The target is an OmpA-like domain-containing protein from Pseudomonadota, possibly a single domain of it.

Target sequence: MNKLKIVGHTDDVGNPEYNQKLSEERAQSVANLFLTHGFKKENIYVIGRGSTQPYVPNTTNENRAINRRVAIVIIP

Starting nanobody, numbered sequentially along the chain like the target: DVQLVESGGGLVQPGGSLRLSCAASGDSISGYSLGWYRQAPGKQRELVATISSGGTINYADSVKGRFTISRDNAKNTVYLQMNSLRPEDTAVYYCNARLALTSSIAIMYWGQGTLVTVSS

Backbone model:
Amino acid sequence: MNKLKIVGHTDDVGNPEYNQKLSEERAQSVANLFLTHGFKKENIYVIGRGSTQPYVPNTTNENRAINRRVAIVIIP
Amino acid sequence: DVQLVESGGGLVQPGGSLRLSCAASGDSISGYSLGWYRQAPGKQRELVATISSGGTINYADSVKGRFTISRDNAKNTVYLQMNSLRPEDTAVYYCNARLALTSSIAIMYWGQGTLVTVSS
């Protein structure tokens, strides 16, 4: 049975503590979709990373938008 | 579903060059953003370079001018050419593929990593 790691992220704008909380909330919202579609809670890991793990550099508005997201990582 | 396998790591002297390859299987990479990340012992994984499906490239400041990312969709492969290597480039290098599902949700796939050691 596959496990899901659902990781929330923000860009580098704003308060780090707020960004951590926001990233956790984003990840949980996506996890809730999987739960309502029959995934078991024990197979879903929800993580917020705030702004600490950017996918691309936070140097442009376009890149900051890419960093403001939820990543779904499938774990075998 | 995408599987990623890195290769090309090894031991090299400072100032040397290595070319990393990441072969993908299970799906075409043409719709994916691809990237290289690295993790040194005791440190967090950090961005090295990304290349979008449309060809937009980003580099970390620490590698600009020394590293070049490229993709070959026909061979289902992404590359990292590393020149002018320094001891601080020593790390396990990971290939990454990102498929956007919406403007704010993406699926991420990671390879197992290939070790690069830069040492005299």

All structures and binding outcomes here are computed predictions, not measurements.

The first design makes two substitutions in the nanobody's CDR3, R to I at position 98 and L to N at position 101. R98 packs against the target's Y55 and lies near its R69, a like charge, while L101 only grazes the target's I72. The pair is predicted to diminish binding, and the starting sequence remains the working design. The variant has no reliable pose, so its contacts cannot be read. Removing an apparent charge repulsion is not enough here, though either substitution could be responsible for the loss.

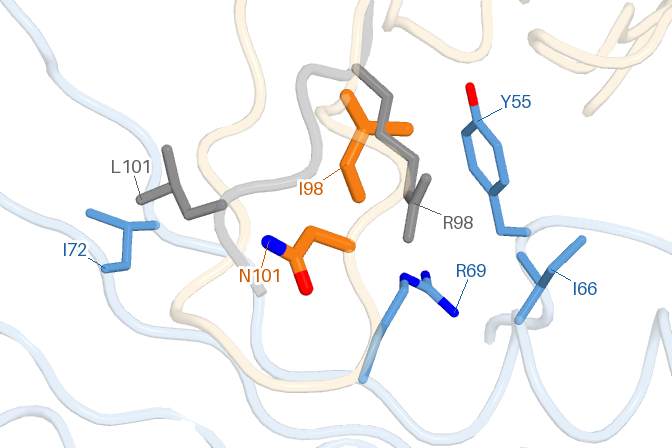
R to I at position 98 and L to N at position 101 near the target's Y55, I66, R69 and I72, with old side chains in gray, new ones in orange and target residues in blue. These views use one predicted model apiece and draw its polar contacts as dashes; some don't hold up in repeat predictions, and the text doesn't count them.

The next design combines L to W at position 34, in CDR1, with I to N at position 107, in CDR3. The original residues make only marginal contact, L34 with the target's Y55 and I107 with its I72. This design is predicted to bind far worse and is set aside, with no dependable placement on the target. Position 34 usually points into a nanobody's core, where tryptophan may not fit, and asparagine puts a polar group beside the hydrophobic I72. The two effects cannot be separated.

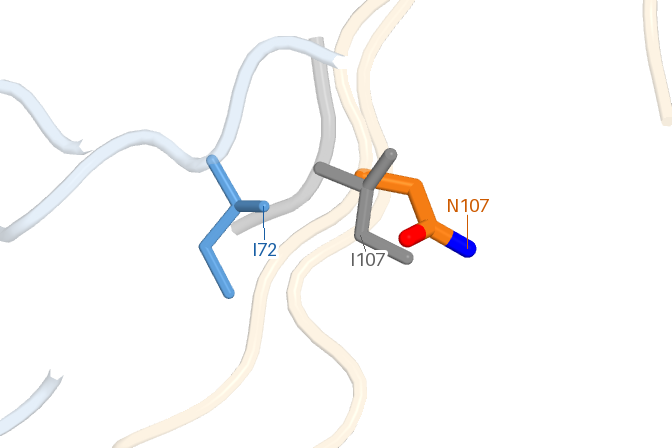
I to N at position 107 beside the target's I72, with the variant laid onto the earlier design's pose.

Further along CDR3 comes M to E at position 108. The methionine packs against the target's Y55, A71 and V73, and its backbone hydrogen-bonds to that of I72. The substitution is predicted to boost binding, and E108 enters the working design. Glutamate keeps the backbone bond and the A71 contact, gives up Y55 and V73, and forms a salt bridge with the target's R69. That charge pairing probably outweighs the lost packing, especially as it may also offset the repulsion between R69 and the binder's R98.

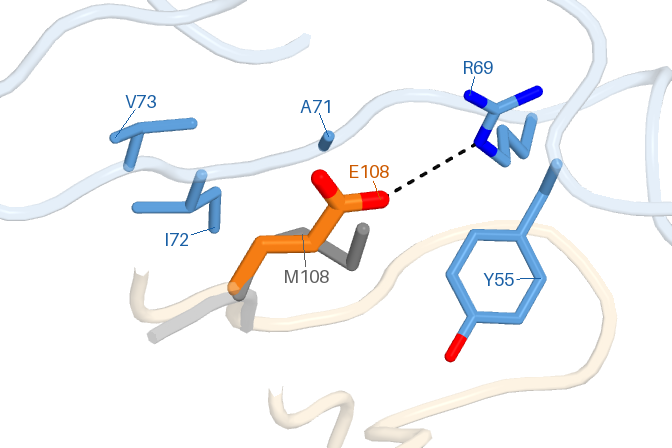
M to E at position 108, with the target's Y55, R69, A71, I72 and V73.

N to W at position 96 replaces a CDR3 residue that hydrogen-bonds to the target's Y55. It is expected to reduce affinity sharply and is not kept. Tryptophan packs against Y55, but the hydrogen bond is gone and the framework also loses its grip: the binder's Y37 no longer bonds to the backbone of Y55, and neither Y37 nor L47 packs against that residue. The large ring seems to crowd the tyrosine away from its other partners.

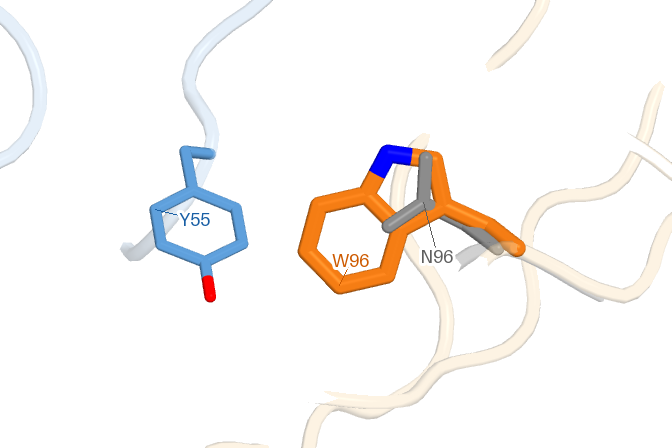
N to W at position 96, next to the target's Y55.

Another CDR3 design pairs S to K at position 103 with I to L at position 107. S103 has no consistent contact with the target, and I107 just brushes the target's I72 and I74. Together the substitutions are predicted to be helpful, and both join the working design. K103 also makes no lasting contact, whereas L107 now packs against I72. Leucine, branching further from the backbone, may reach this hydrophobic surface more easily, but a contribution from the lysine cannot be excluded.

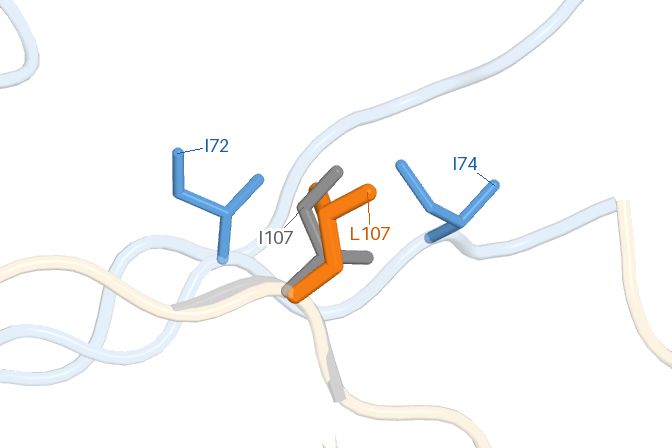
I to L at position 107, with the target's I72 and I74.

In CDR2, N to S at position 58 shortens a side chain that packs against the target's V56 and P57 and hydrogen-bonds to its N63. The design is predicted to bind worse, so N58 stays. Serine retains only the P57 contact. Although it is polar too, it appears too short to reach N63 or cover V56.

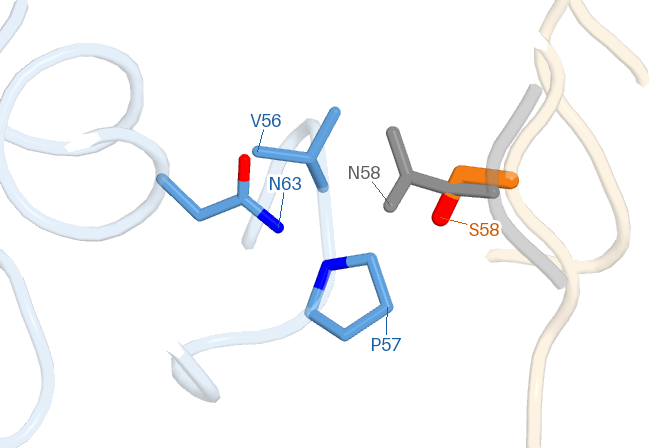
N to S at position 58, with the target's V56, P57 and N63.

R to K at position 98 exchanges one positive side chain for another, at the spot where arginine lies against the target's Y55 and close to its R69. The substitution is predicted to be very harmful and is dropped. Lysine still touches Y55 and still sits near R69, while the binder's T50 loses contact with the target's V56. These small differences hardly explain so large an effect. One possibility is that arginine's flat guanidinium group suits the space by the tyrosine ring in a way that lysine's amine does not.

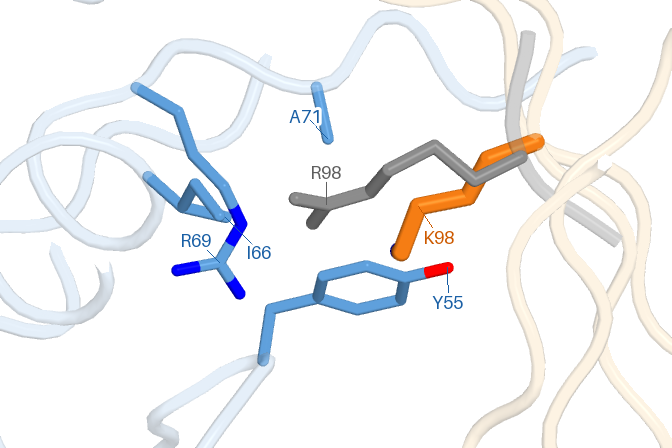
R to K at position 98, with the target's Y55, I66, R69 and A71.

A to P at position 106 alters a CDR3 residue whose backbone hydrogen-bonds to the backbone of the target's strand at V70 and I72. This is predicted to diminish binding greatly, and alanine is retained. No trustworthy pose emerges. Proline lacks the amide hydrogen needed for strand pairing and restricts the backbone's shape, so it probably breaks the pairing between CDR3 and the target.

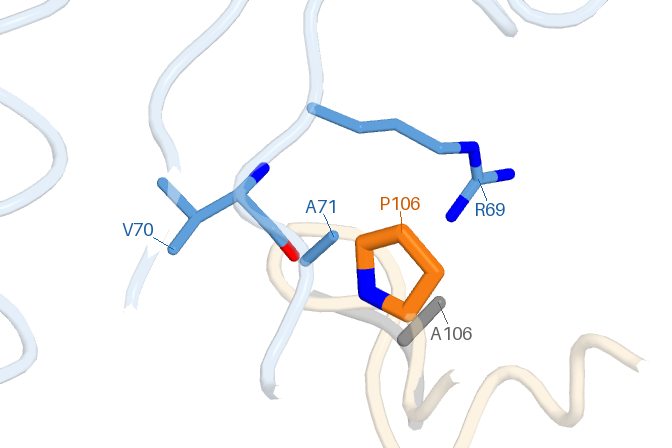
A to P at position 106 by the target's R69, V70 and A71, with the variant laid onto the earlier design's pose.

The following design introduces two aromatic residues, N to W at position 58 and R to F at position 98. N58 contacts the target's V56, P57 and N63, and R98 rests on its Y55 near R69. The combination is expected to reduce affinity severely, and the working design is unchanged. With no credible pose, the loss cannot be assigned to either position. It does agree with the single substitutions at 58 and 98, where the original residues are also favored.

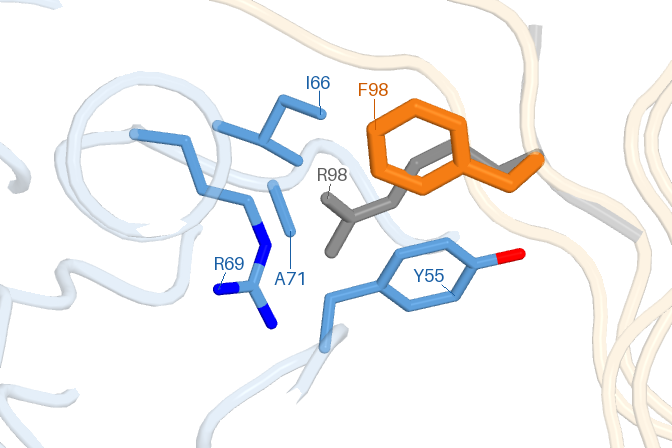
R to F at position 98, with the target's Y55, I66, R69 and A71.

A to F at position 106 puts a ring on the residue whose backbone pairs with the target's V70 and I72. The prediction is for worse binding, and the substitution is left out. The backbone bonds survive and phenylalanine adds packing against the target's R69, so no lost contact accounts for the result. Bulk here may interfere with R69, the salt-bridge partner of the binder's E108.

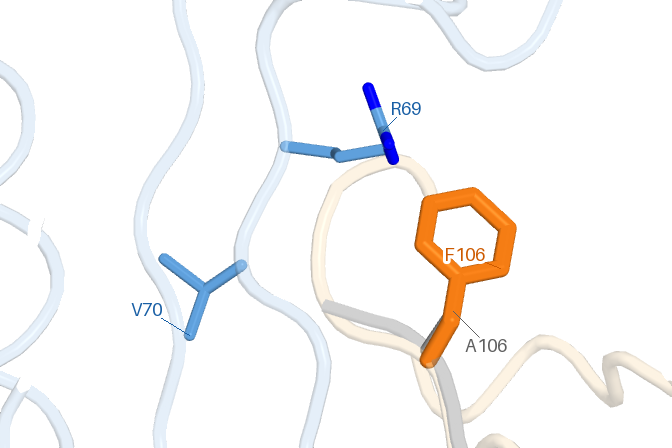
A to F at position 106, with the target's R69 and V70.

T to W at position 102 changes a CDR3 residue that has no stable contact with the target. It is predicted to be harmful, and T102 remains. Tryptophan finds no partner on the target either, which leaves the result unexplained by contacts. An exposed ring or a shift in the loop's preferred shape might be the cost.

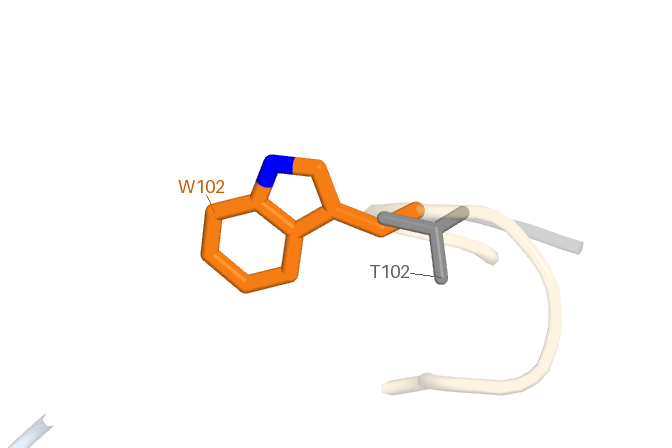
T to W at position 102, with no target residue near enough to be drawn.

Nearby, S to D at position 104 changes a residue that hydrogen-bonds backbone to backbone with the target's V70. The substitution is expected to enhance affinity, and the working design takes on D104. The backbone bond persists and no new contact appears. Since the target's R68 and R69 are close by, a general attraction between opposite charges is a plausible reason, even without a defined salt bridge.

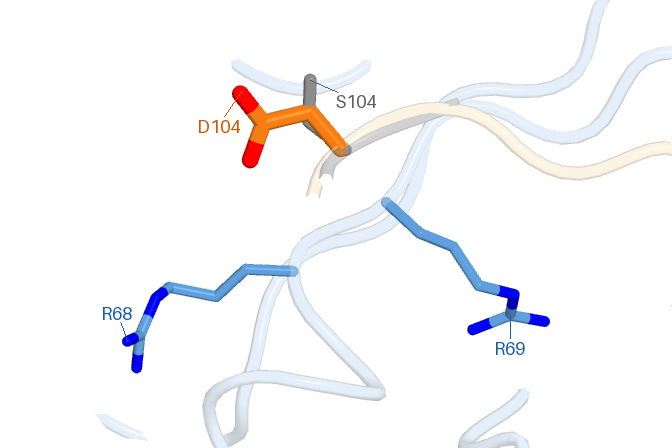
S to D at position 104, with the target's R68 and R69.

One design then joins L to K at position 34 with T to F at position 50, in CDR2. L34 is at the very edge of contact with the target's Y55, and T50 packs against Y55 and V56. The pair is predicted to bind much worse and is not carried forward. The new residues touch the same partners as the old ones, and the binder's L107 gains contact with the target's I74, but its L47 loses Y55 and its N58 loses V56. Phenylalanine may push the target's loop away, lysine may disturb the nanobody's core, or both may happen.

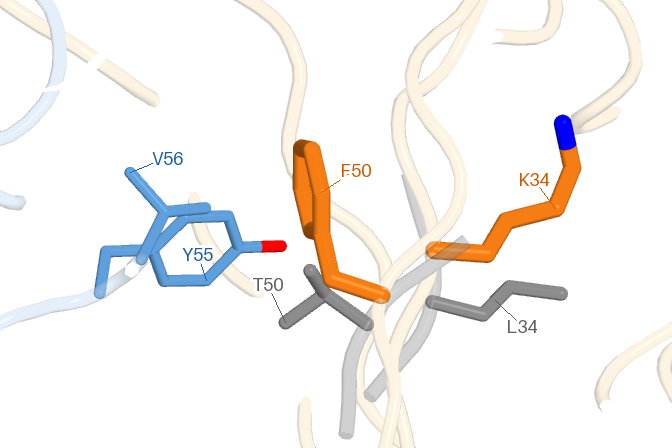
T to F at position 50 and L to K at position 34, with the target's Y55 and V56.

N to W at position 96 is now tried in the current working design, where the asparagine both hydrogen-bonds to the target's Y55 and packs against it. It is again predicted to diminish binding steeply, and N96 is kept. This time the complex has no reliable pose at all. The substitutions adopted since evidently do not compensate, which supports the idea that this site needs a small polar partner for the tyrosine.

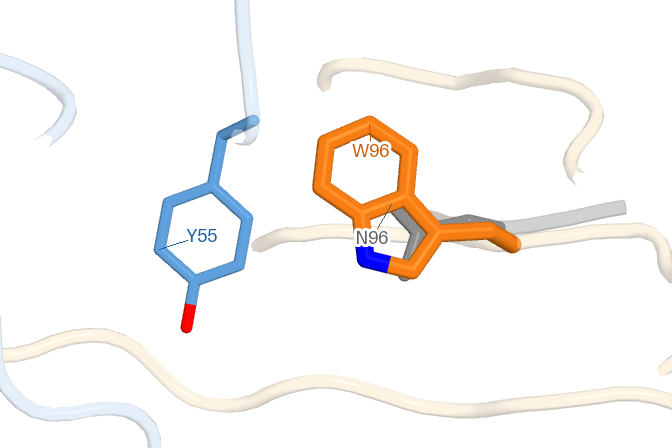
N to W at position 96 in the later working design, beside the target's Y55.

L to G at position 107 removes the side chain that packs against the target's I72. The design is predicted to bind far worse, so leucine stays. Glycine makes only slight contact with I72. Isoleucine also made little contact and was tolerated, so lost packing may be only part of the reason: glycine's flexibility could also loosen the strand between positions 106 and 108, which both bond to the target's backbone.

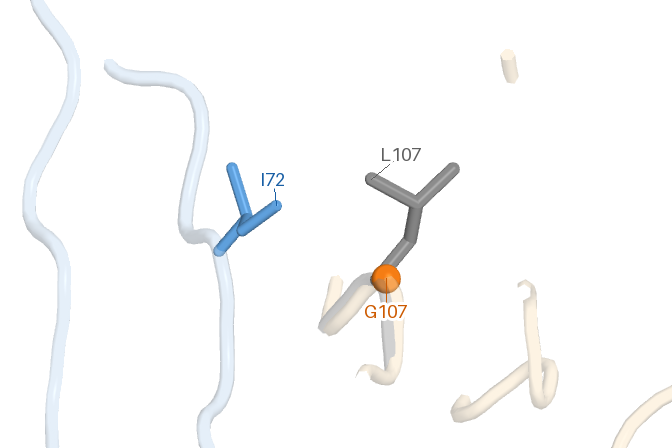
L to G at position 107, with the target's I72.

A to I at position 106 places a branched side chain on the alanine that pairs with the backbone of the target's V70 and I72. It is predicted to be strongly harmful and is discarded. Isoleucine preserves the backbone bonds and packs against the target's R69 and A71, but the binder's T50 loses the target's V56. As with phenylalanine, extra contact brings no predicted benefit. Alanine probably leaves room that larger residues can claim only by straining the interface.

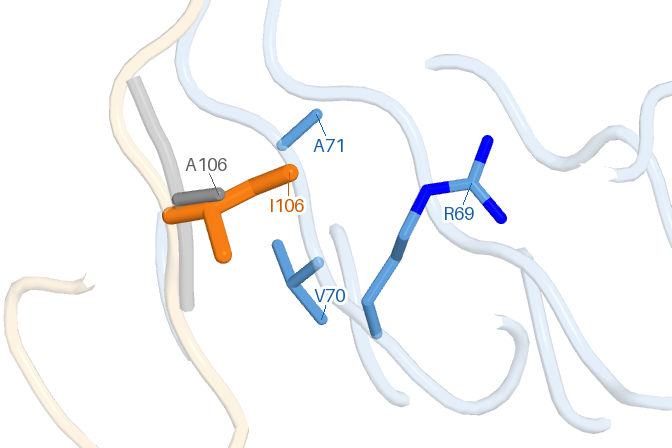
A to I at position 106, with the target's R69, V70 and A71.

L to I at position 34 changes the branching of a CDR1 residue that scarcely reaches the target's Y55. It is expected to reduce affinity, and L34 is retained. Isoleucine is just as marginal a contact, so the interface offers no explanation. An effect on the nanobody's own packing would fit this result and those of the paired designs carrying tryptophan or lysine here.

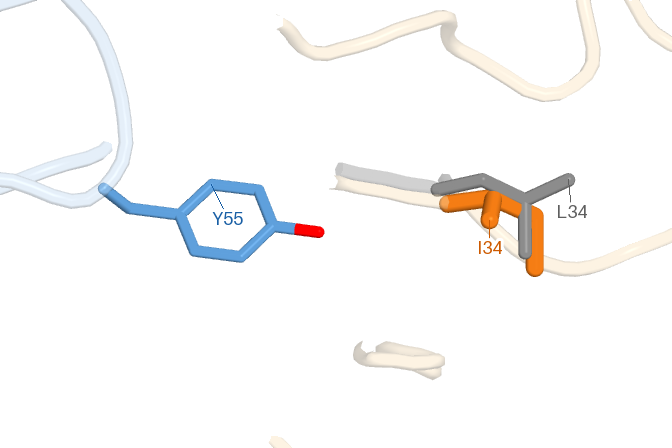
L to I at position 34, near the target's Y55.

D to V at position 104 takes the charge off the residue whose backbone bonds to the target's V70. This is predicted to diminish binding, and D104 stays. Valine keeps the backbone bond and adds packing against the target's R69. That aspartate is favored over both serine and valine suggests that negative charge near these target arginines matters more than added hydrophobic contact.

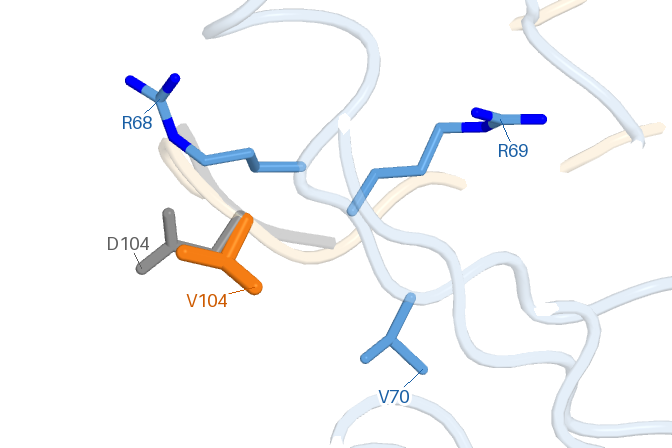
D to V at position 104, with the target's R68, R69 and V70.

The best design overall carries four CDR3 substitutions: S to K at position 103, S to D at position 104, I to L at position 107 and M to E at position 108. It is predicted to bind far better than the starting nanobody, although its modelled interface is only moderately certain.

Final sequence: DVQLVESGGGLVQPGGSLRLSCAASGDSISGYSLGWYRQAPGKQRELVATISSGGTINYADSVKGRFTISRDNAKNTVYLQMNSLRPEDTAVYYCNARLALTKDIALEYWGQGTLVTVSS

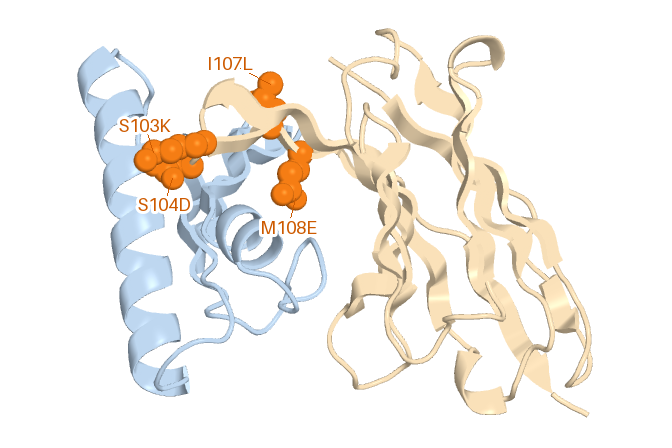
The whole final complex, with the target in pale blue, the binder in pale orange and the side chains that differ from the start as orange spheres.

Against this target, the predictions favor a CDR3 that pairs with the strand from R69 to I74 through the backbones of binder positions 104, 106 and 108. Along that stretch they favor aspartate at 104 and glutamate at 108, both near the target's R69, and a small alanine at 106. Aliphatic side chains fill the positions between, with L107 against the target's I72, and I105, which was never varied, against its V30 and I72. K103 arrived together with L107 and has no demonstrated role of its own.

The other anchor is the target's loop from Y55 to P57, held by the binder's Y37, L47, T50, N58, N96 and R98. Here the predictions favor the original residues wherever alternatives were tried: asparagine at 96 to hydrogen-bond with Y55, asparagine at 58 to reach N63, and arginine at 98 despite the like charge nearby. They disfavor added bulk around Y55, proline or large side chains at 106, glycine at 107, and changes at 34 or tryptophan at 102 even though those positions make little or no contact. An extra contact is not in itself a predicted gain, and the best-supported improvements come from placing negative charge near R69 while leaving the strand pairing and the hold on Y55 intact.